# A nanobody along the strands of an Hsp20 protein

The most distinctive residue at this site has no side chain: a glycine in a beta strand, flanked by isoleucine and valine. It belongs to our target, an Hsp20/alpha crystallin family protein from Bryobacterales.

The target sequence: MQEKPKQLLVLFAAAPARQEVHWRPPVDVYRTPDGWLLKFELAGVRLEDISIHRQGGRVTVSGVRRDWVLEEGYHHHLMEIAYSRFERTVELPWDPGDVNIGVEYRDGILLIRLSEMRIRG

The starting nanobody: QVQLQESGGGLVQAGSSLRLACAATGSISSILSMGWYRQAPGKQRGMVAIIYRNGNTNYADSVKGRFTISRDNAKNTVYLQMNSLKPEDTATYYCHALLVTTSGSLADNNNYWGQGTQVTVSS

Structure prediction before any mutation:
């Protein structure tokens, strides 16, 4: 009994499969005049813990939300806030191709804007 | 704004290794991720590997186990170690940086590219 937790930890470390996703952030997707705006609610997520990956028309936002309110002796009475690993993939109706990508993170809101490259000369 | 300078490409035999480097200058504190994309003639540019601010990485399935991305923060340089190269890896490799703003003014573009370095793998 005492040795199984260490063996399990070694197995997880030696074979790093996909980690379990604990929650999925809410997202709003806007069709804009020249592209798309994605708005992810990531309250409490540190900027350095955000990963953004785009493949064609798919945009994935992932990372970790850390619970900094962890005290010994606390009893869990009502626990609704999800923590740890998150992942959300947005699939656009089509691949917008080469686009300008604007990224802003403020007040726990991540904005990703995909906009057509303009031919202005 | 950042400037990205790639190096380390070349012509090699199948099975060989290469190491690409990408040095970043400018607004490096705004970089959220750096990585490598590649484009073969007649194909779309595709992700190869990304390294994020916290050190997490993401790889294309076609290169997992063969390629490793790493970062030297003292030099603001990202590396791609490419082992067991195949003719299918032949492409122009582009360094990429995605920046993030926190000022409350969403930028038109936070997506930056290097000039590219050619990797050619002969059979």
């Amino acid at each position: 009994m005492q040795e199984k937790p260490k063996q399990l930890l070694v197995l997880f470390a030696a074979a790093p499969a996909r980690q379990e996703v604990h929650w999925r952030p809410p997202v709003d997707v806007y069709r804009t005049p020249d592209g798309w705006l994605l708005k992810f609610e990531l309250a409490g997520v540190r900027l350095e813990d955000i990963s953004i990956h785009r493949q064609g028309g798919r945009v994935t936002v992932s990372g970790v939300r850390r619970d900094w309110v962890l005290e010994e002796g606390y009893h869990h009475h009502l626990m609704e806030i999800a923590y740890s690993r998150f992942e959300r993939t947005v699939e656009l109706p089509w691949d917008p191709g080469d686009v300008n990508i604007g990224v802003e993170y403020r007040d726990g809101i991540l904005l990703i804007r995909l906009s057509e490259m303009r031919i202005r000369g | 704004q950042v400037q990205l300078q790639e190096s380390g490409g070349g012509l090699v035999q199948a099975g060989s290794s290469l190491r690409l480097a990408c040095a970043a200058t400018g607004s490096i504190s705004s970089i959220l991720s750096m990585g490598w994309y590649r484009q073969a003639p007649g194909k779309q540019r595709g992700m190869v590997a990304i390294i994020y601010r916290n050190g997490n990485t993401n790889y294309a399935d076609s290169v997992k186990g063969r390629f490793t991305i790493s970062r030297d923060n003292a030099k603001n340089t990202v590396y791609l170690q490419m082992n067991s190269l195949k003719p299918e890896d032949t492409a122009t490799y582009y360094c990429h940086a995605l920046l993030v703003t926190t000022s409350g003014s969403l930028a038109d573009n936070n997506n930056y590219w290097g000039q590219g370095t050619q990797v050619t793998v002969s059979s």

The nanobody's CDR3 loop follows the target strand containing that glycine, Gly102, while CDR2 meets the target from Leu47 to Ile52. Numbering is sequential along each chain, with no antibody scheme.

All structures and binding effects here are computed, not measured, and may be mistaken. Each mutant is made from the best design so far and compared with it, and only improvements carry forward. Mutated residues are always the nanobody's.

## Contacts with the target's backbone

One mutant puts threonine in place of Asn54, which hydrogen-bonds to the backbone of target Glu48, and tyrosine in place of Asn111, which rests on target Ile101. What's the binding verdict? Unfavorable: much weaker predicted binding. The model cannot place this nanobody reliably, so the cause stays unclear.

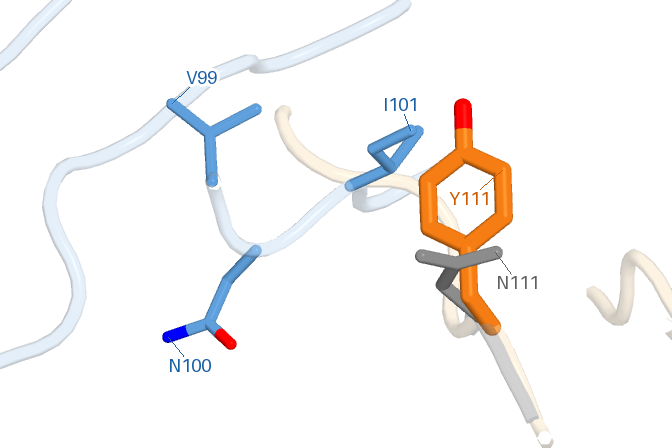
Tyrosine (orange) in place of Asn111 (gray), overlaid on the earlier pose beside target Val99, Asn100 and Ile101 (blue). In every panel, a dashed line is a polar contact in that particular model; some don't hold up in repeat predictions, and the text doesn't count them.

Next come serine in place of Thr101, which hydrogen-bonds to target Val103, Glu104 and Tyr105, and glutamate in place of Asn111, against target Ile101. Has binding improved? Yes, the prediction is better, and both mutations carry forward. Ser101 keeps just the backbone pairing with target Val103 and Tyr105, and Glu111 still touches target Ile101. The contacts do not explain the gain.

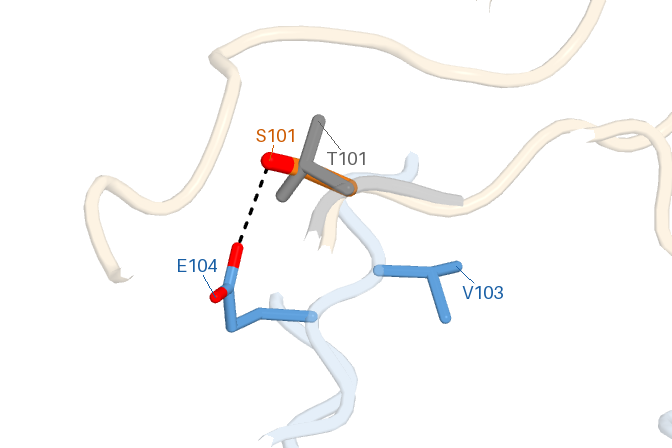
Serine in place of Thr101, with target Val103 and Glu104.

Now take threonine in place of Leu99, which grazes target Val103, and serine in place of Asn110, which lies on target Gly102 and bonds to the backbone on either side. Does this compromise binding? No, predicted binding is about level, and the best design so far stays. Ser110 keeps those bonds and adds packing against target Val103, perhaps offsetting contacts lost by the nanobody's Ser103 and Asn109.

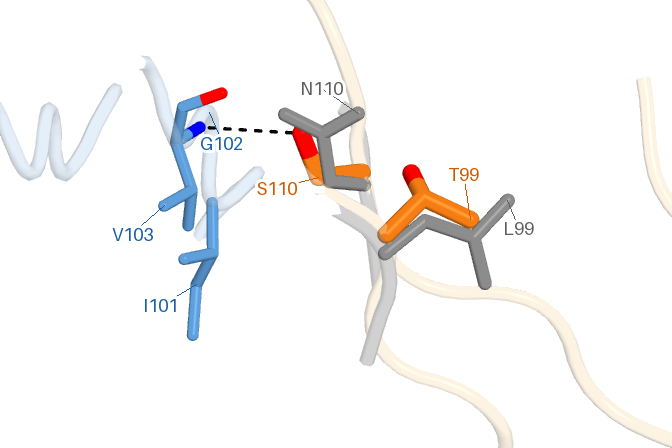
Serine in place of Asn110 and threonine in place of Leu99, with target Ile101 to Val103.

## Along the glycine-bearing strand

The nanobody's Leu98 sits against target Ile52 and Val103, its Leu106 covers target Gly102 to Glu104, Leu111 and Arg113, and its Asp108 only skims the surface. What is the effect of threonine in place of Leu98, isoleucine in place of Leu106 and serine in place of Asp108? Predicted binding suffers badly, with no dependable pose. Reduced hydrophobic packing at 98 may contribute.

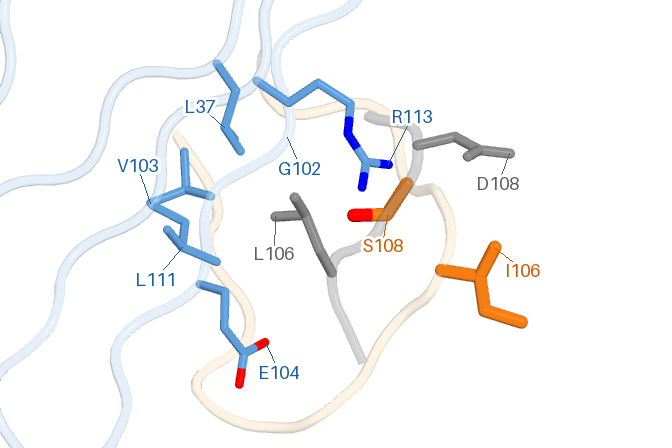
Isoleucine in place of Leu106 and serine in place of Asp108, overlaid on the earlier pose near target Leu111 and Arg113.

What's the verdict on valine in place of Asn110 and isoleucine in place of Glu111, where both old residues contact target Ile101? Binding is predicted to be far weaker, and the complex is uncertain. Adjacent beta-branched side chains, bulky close to the backbone, might distort this end of the loop.

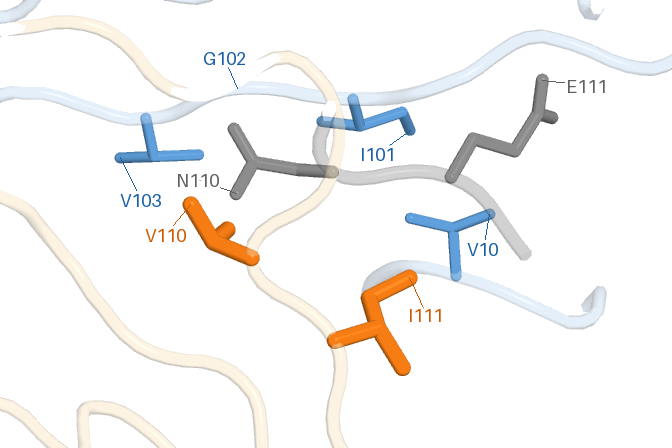
Valine in place of Asn110 and isoleucine in place of Glu111, with target Val10 and Ile101 to Val103.

The nanobody's Asn54 hydrogen-bonds to target Glu48 and Asp49, its Gly104 backbone bonds to target Glu104, and its Asp108 brushes target Arg113. Does binding improve with valine in place of Asn54, asparagine in place of Gly104 and leucine in place of Asp108? No, it declines sharply in the model. Asn104 reaches target Arg106, but the bond to target Glu104 goes, and Val54 hardly makes contact. The lost hydrogen bonds probably outweigh the new interaction.

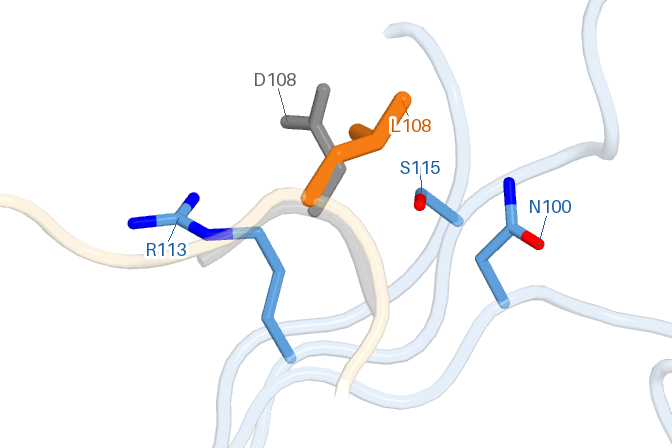
Leucine in place of Asp108, with target Asn100, Arg113 and Ser115.

## The turn around target Glu104

Consider threonine in place of Ser101, whose backbone pairs with target Val103 and Tyr105, and isoleucine in place of Thr102, which lightly touches target Leu47, Glu104 and Tyr105. Is binding compromised? Yes, it is predicted to weaken. The pairing survives, but the nanobody's Ser103 and Gly104 let go of target Glu104, suggesting that the turn shifts.

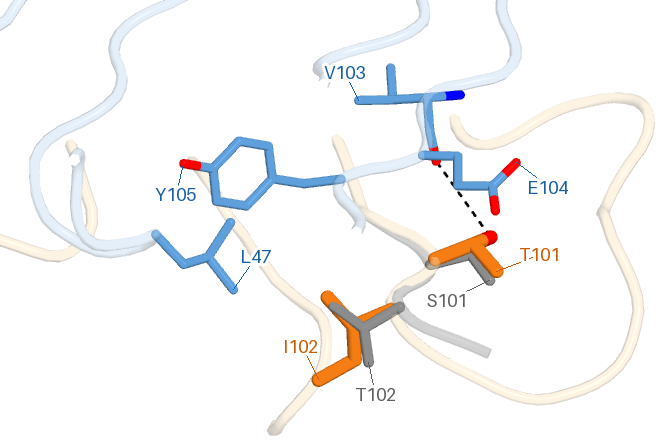
Threonine in place of Ser101 and isoleucine in place of Thr102, with target Leu47 and Val103 to Tyr105.

What happens with glutamine in place of the lightly engaged Thr102 and tryptophan in place of Ser103, whose backbone bonds to target Glu104? Modelled binding suffers greatly. Trp103 leans on target Arg106, but the nanobody's Ser101 unpairs from target Tyr105 and its Leu106 loses packing against target Val103 and Leu111. The added bulk may pry the loop away.

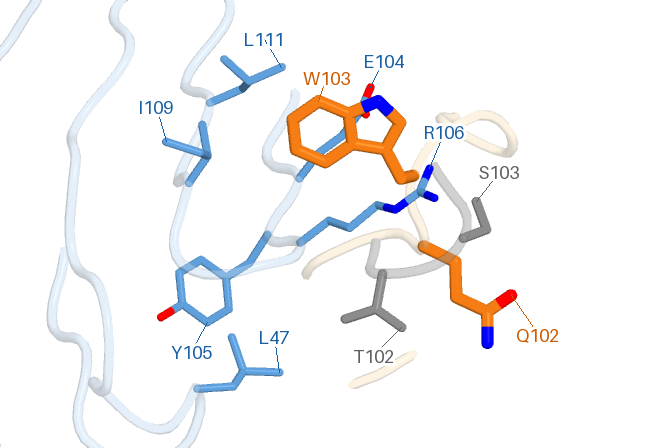
Tryptophan in place of Ser103 and glutamine in place of Thr102, with target Glu104 to Arg106.

Another mutant has leucine in place of the strand-pairing Ser101, proline in place of the peripheral Thr102, and glutamate in place of Leu106, which covers target Val103 and Leu111. The verdict? Far weaker predicted binding, without a trustworthy pose. Proline restricts the backbone and glutamate brings charge to a partly greasy patch, so either could be responsible, as could crowding at 101.

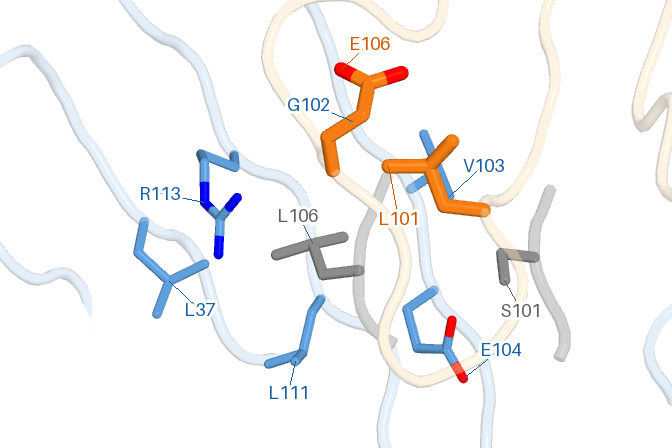
Glutamate in place of Leu106 and leucine in place of Ser101, overlaid on the earlier pose near target Val103, Glu104 and Leu111.

## CDR2 and the patch around target Leu111

Here isoleucine goes in place of Tyr52, which rests on target Ser51, and in place of Leu106, on the patch around target Leu111. Is binding any better? Yes, computed binding improves, and both mutations are kept. The nanobody's Ile52 spreads across target Asp49, Ile50 and Ser51, its Ile106 retains leucine's partners, and its framework Gln44 gains a hydrogen bond to target Asp95. A closer CDR2 fit is plausible, though the mutations are not separated.

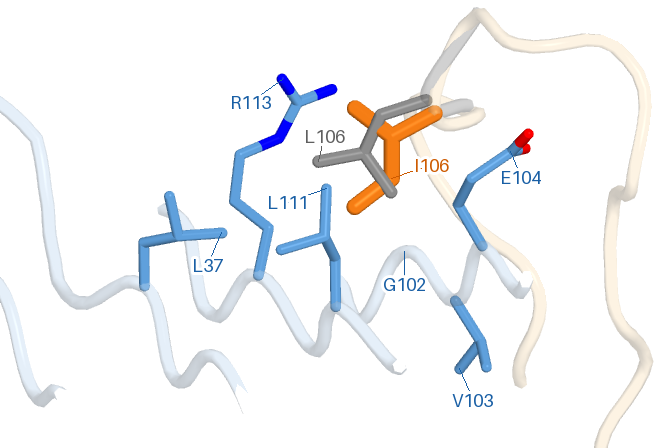
Isoleucine in place of Leu106, with target Val103, Leu111 and Arg113.

Does it hurt to put tyrosine in place of Ile52, now against target Asp49 to Ser51, and threonine in place of Ser101, bonded to target Val103 through Tyr105? Yes, predicted binding falls. Thr101 keeps those partners, while Tyr52 trades packing on target Asp49 and Ile50 for a bond to the backbone of target Ile52. The nanobody's Asn54 also releases target Asp49, so a looser CDR2 fit may contribute.

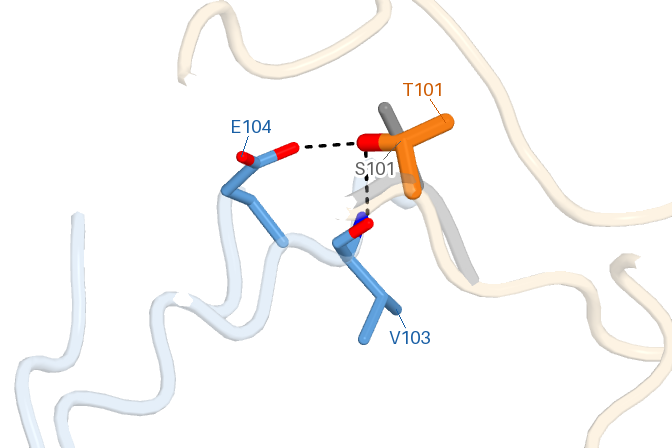
Threonine in place of Ser101, with target Val103 and Glu104.

The nanobody's Ile50 grazes target Ser51 to His53, its Ile106 occupies the patch, and its Ala107 backbone bonds to target Arg113. What is the effect of tyrosine in place of Ile50, phenylalanine in place of Ile106 and proline in place of Ala107? Favorable: predicted binding improves, and all three carry forward.

Tyr50 hydrogen-bonds to target Ser51 and lies against target His53. Phe106 extends to target Leu37, its backbone bonding to target Glu104 and Arg113. Pro107 makes little contact, but the neighboring Asp108 now pairs with the backbone of target Gly102. The rings may fill spare room while proline steadies the loop.

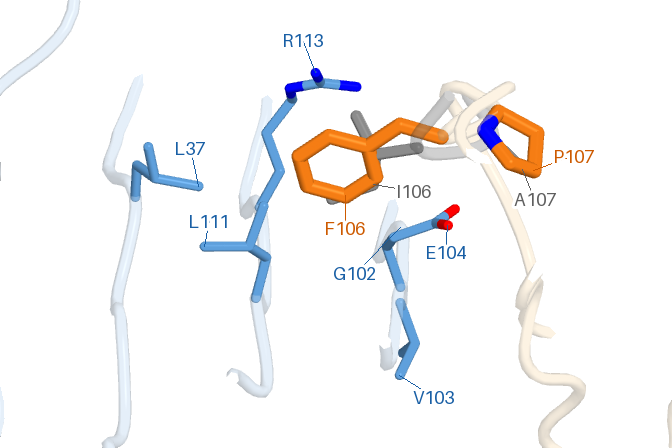
Phenylalanine in place of Ile106 and proline in place of Ala107, with target Leu37, Leu111 and Arg113.

What's the verdict on asparagine in place of Ile52, which touches target Asp49 and Ser51, with methionine in place of Phe106, which spans the patch? Much weaker binding is expected. Asn52 bonds to the backbone of target Glu48 and Ile50, and Met106 reaches target Ile112 but misses target Leu37. The nanobody's Tyr50 and Asp108 lose their bonds to target Ser51 and Gly102, hinting that both loops sit less snugly.

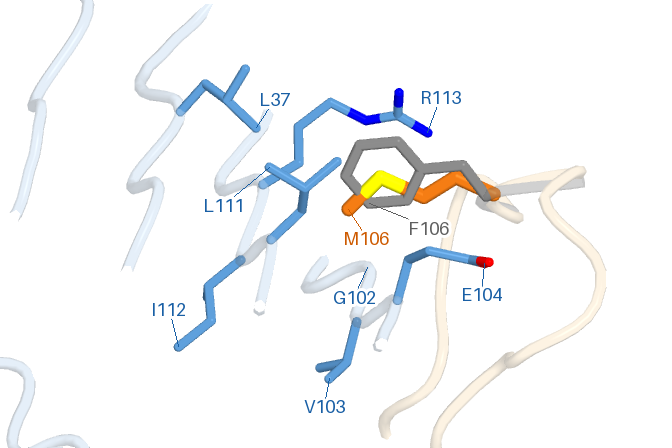
Methionine in place of Phe106, with target Leu37, Leu111 and Ile112.

## The flanks of the loops

The nanobody's Asp108 pairs with target Gly102 and forms a salt bridge with target Arg113, while its Asn109 touches target Asn100 and bonds to the backbone of target Ile101. Does binding improve with asparagine in place of Asp108 and phenylalanine in place of Asn109? No, the prediction drops steeply, and no convincing complex emerges. Removing both a charge and a hydrogen-bonding side chain may be why.

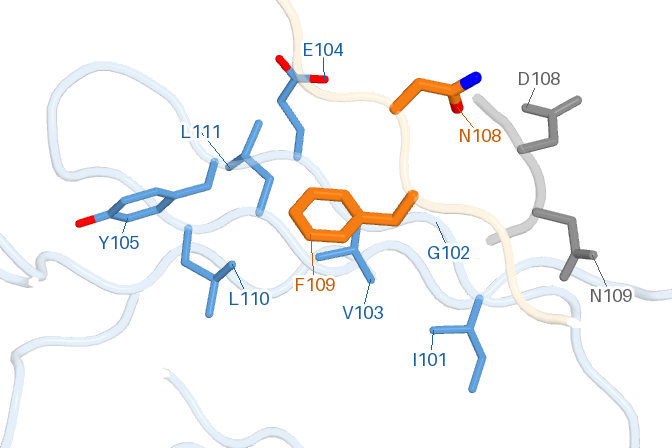
Phenylalanine in place of Asn109 and asparagine in place of Asp108, overlaid on the earlier pose near target Ile101 to Tyr105.

Take tyrosine in place of Leu98, nestled against target Ile52 and Val103, and alanine in place of Gly104, bonded to target Glu104. Is binding compromised? Yes, severely in the prediction, and the placement is unreliable. Tyrosine may be too large here, or the turn may need glycine's flexibility.

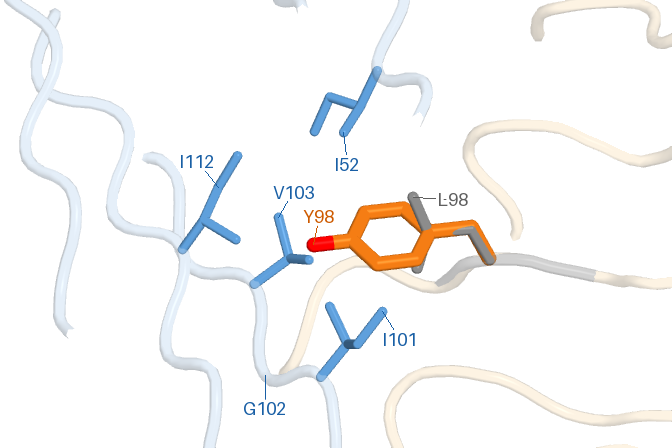
Tyrosine in place of Leu98, overlaid on the earlier pose near target Ile52 and Val103.

What comes of leucine in place of Asn58, which scarcely reaches target Ser51, and phenylalanine in place of Asn109, which holds target Asn100 and Ile101? Predicted binding suffers heavily, with no settled pose. Both mutants carrying Phe109 fare poorly, which casts suspicion on it without isolating it.

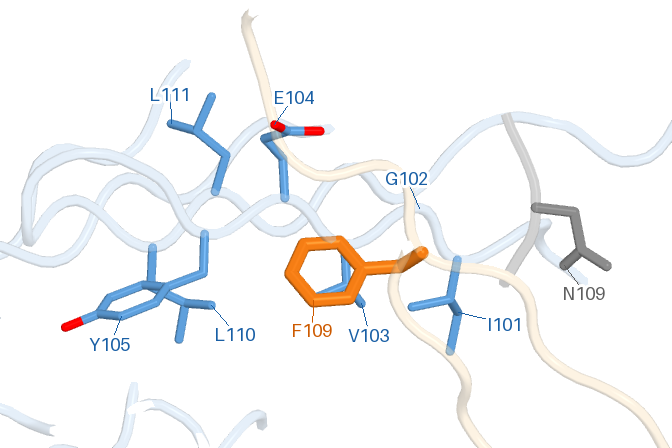
Phenylalanine in place of Asn109, overlaid on the earlier pose beside target Ile101 to Tyr105.

## What this target wants

The best design overall carries Tyr50, Ile52, Ser101, Phe106, Pro107 and Glu111. It is predicted to bind far better than the start, with a confidently modelled interface.

Its sequence: QVQLQESGGGLVQAGSSLRLACAATGSISSILSMGWYRQAPGKQRGMVAYIIRNGNTNYADSVKGRFTISRDNAKNTVYLQMNSLKPEDTATYYCHALLVSTSGSFPDNNEYWGQGTQVTVSS

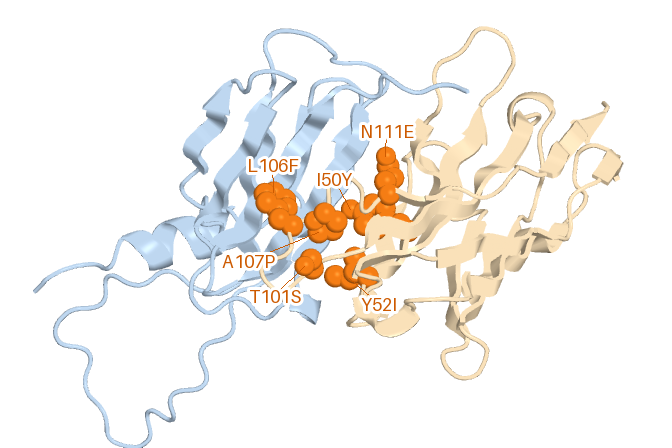
The final complex, with the target pale blue, the nanobody pale orange and the changed side chains as orange spheres.

The predictions favor a CDR3 that pairs with the target's backbone from Ile101 to Tyr105, through nanobody positions 101 and 110. Small polar residues suit both: designs with serine at 101 consistently beat their threonine counterparts, and 110 appears to accept asparagine or serine. Hydrophobic packing comes from the nanobody's Leu98 and Val100, and from its Phe106 against target Leu37 and Leu111. Its Gly104, Asp108 and Asn109 look worth keeping for their polar contacts.

In CDR2, the favored combination is tyrosine at 50, a compact hydrophobic residue at 52, and asparagine at 54 to bond with target Glu48 and Asp49.

The predictions discourage extra bulk in the nanobody's 101 to 104 turn, a negative charge at 106, and hydrophobic replacements for its asparagines at 54, 109 and 110. Because every mutant combines mutations, each of these single-position preferences remains an inference.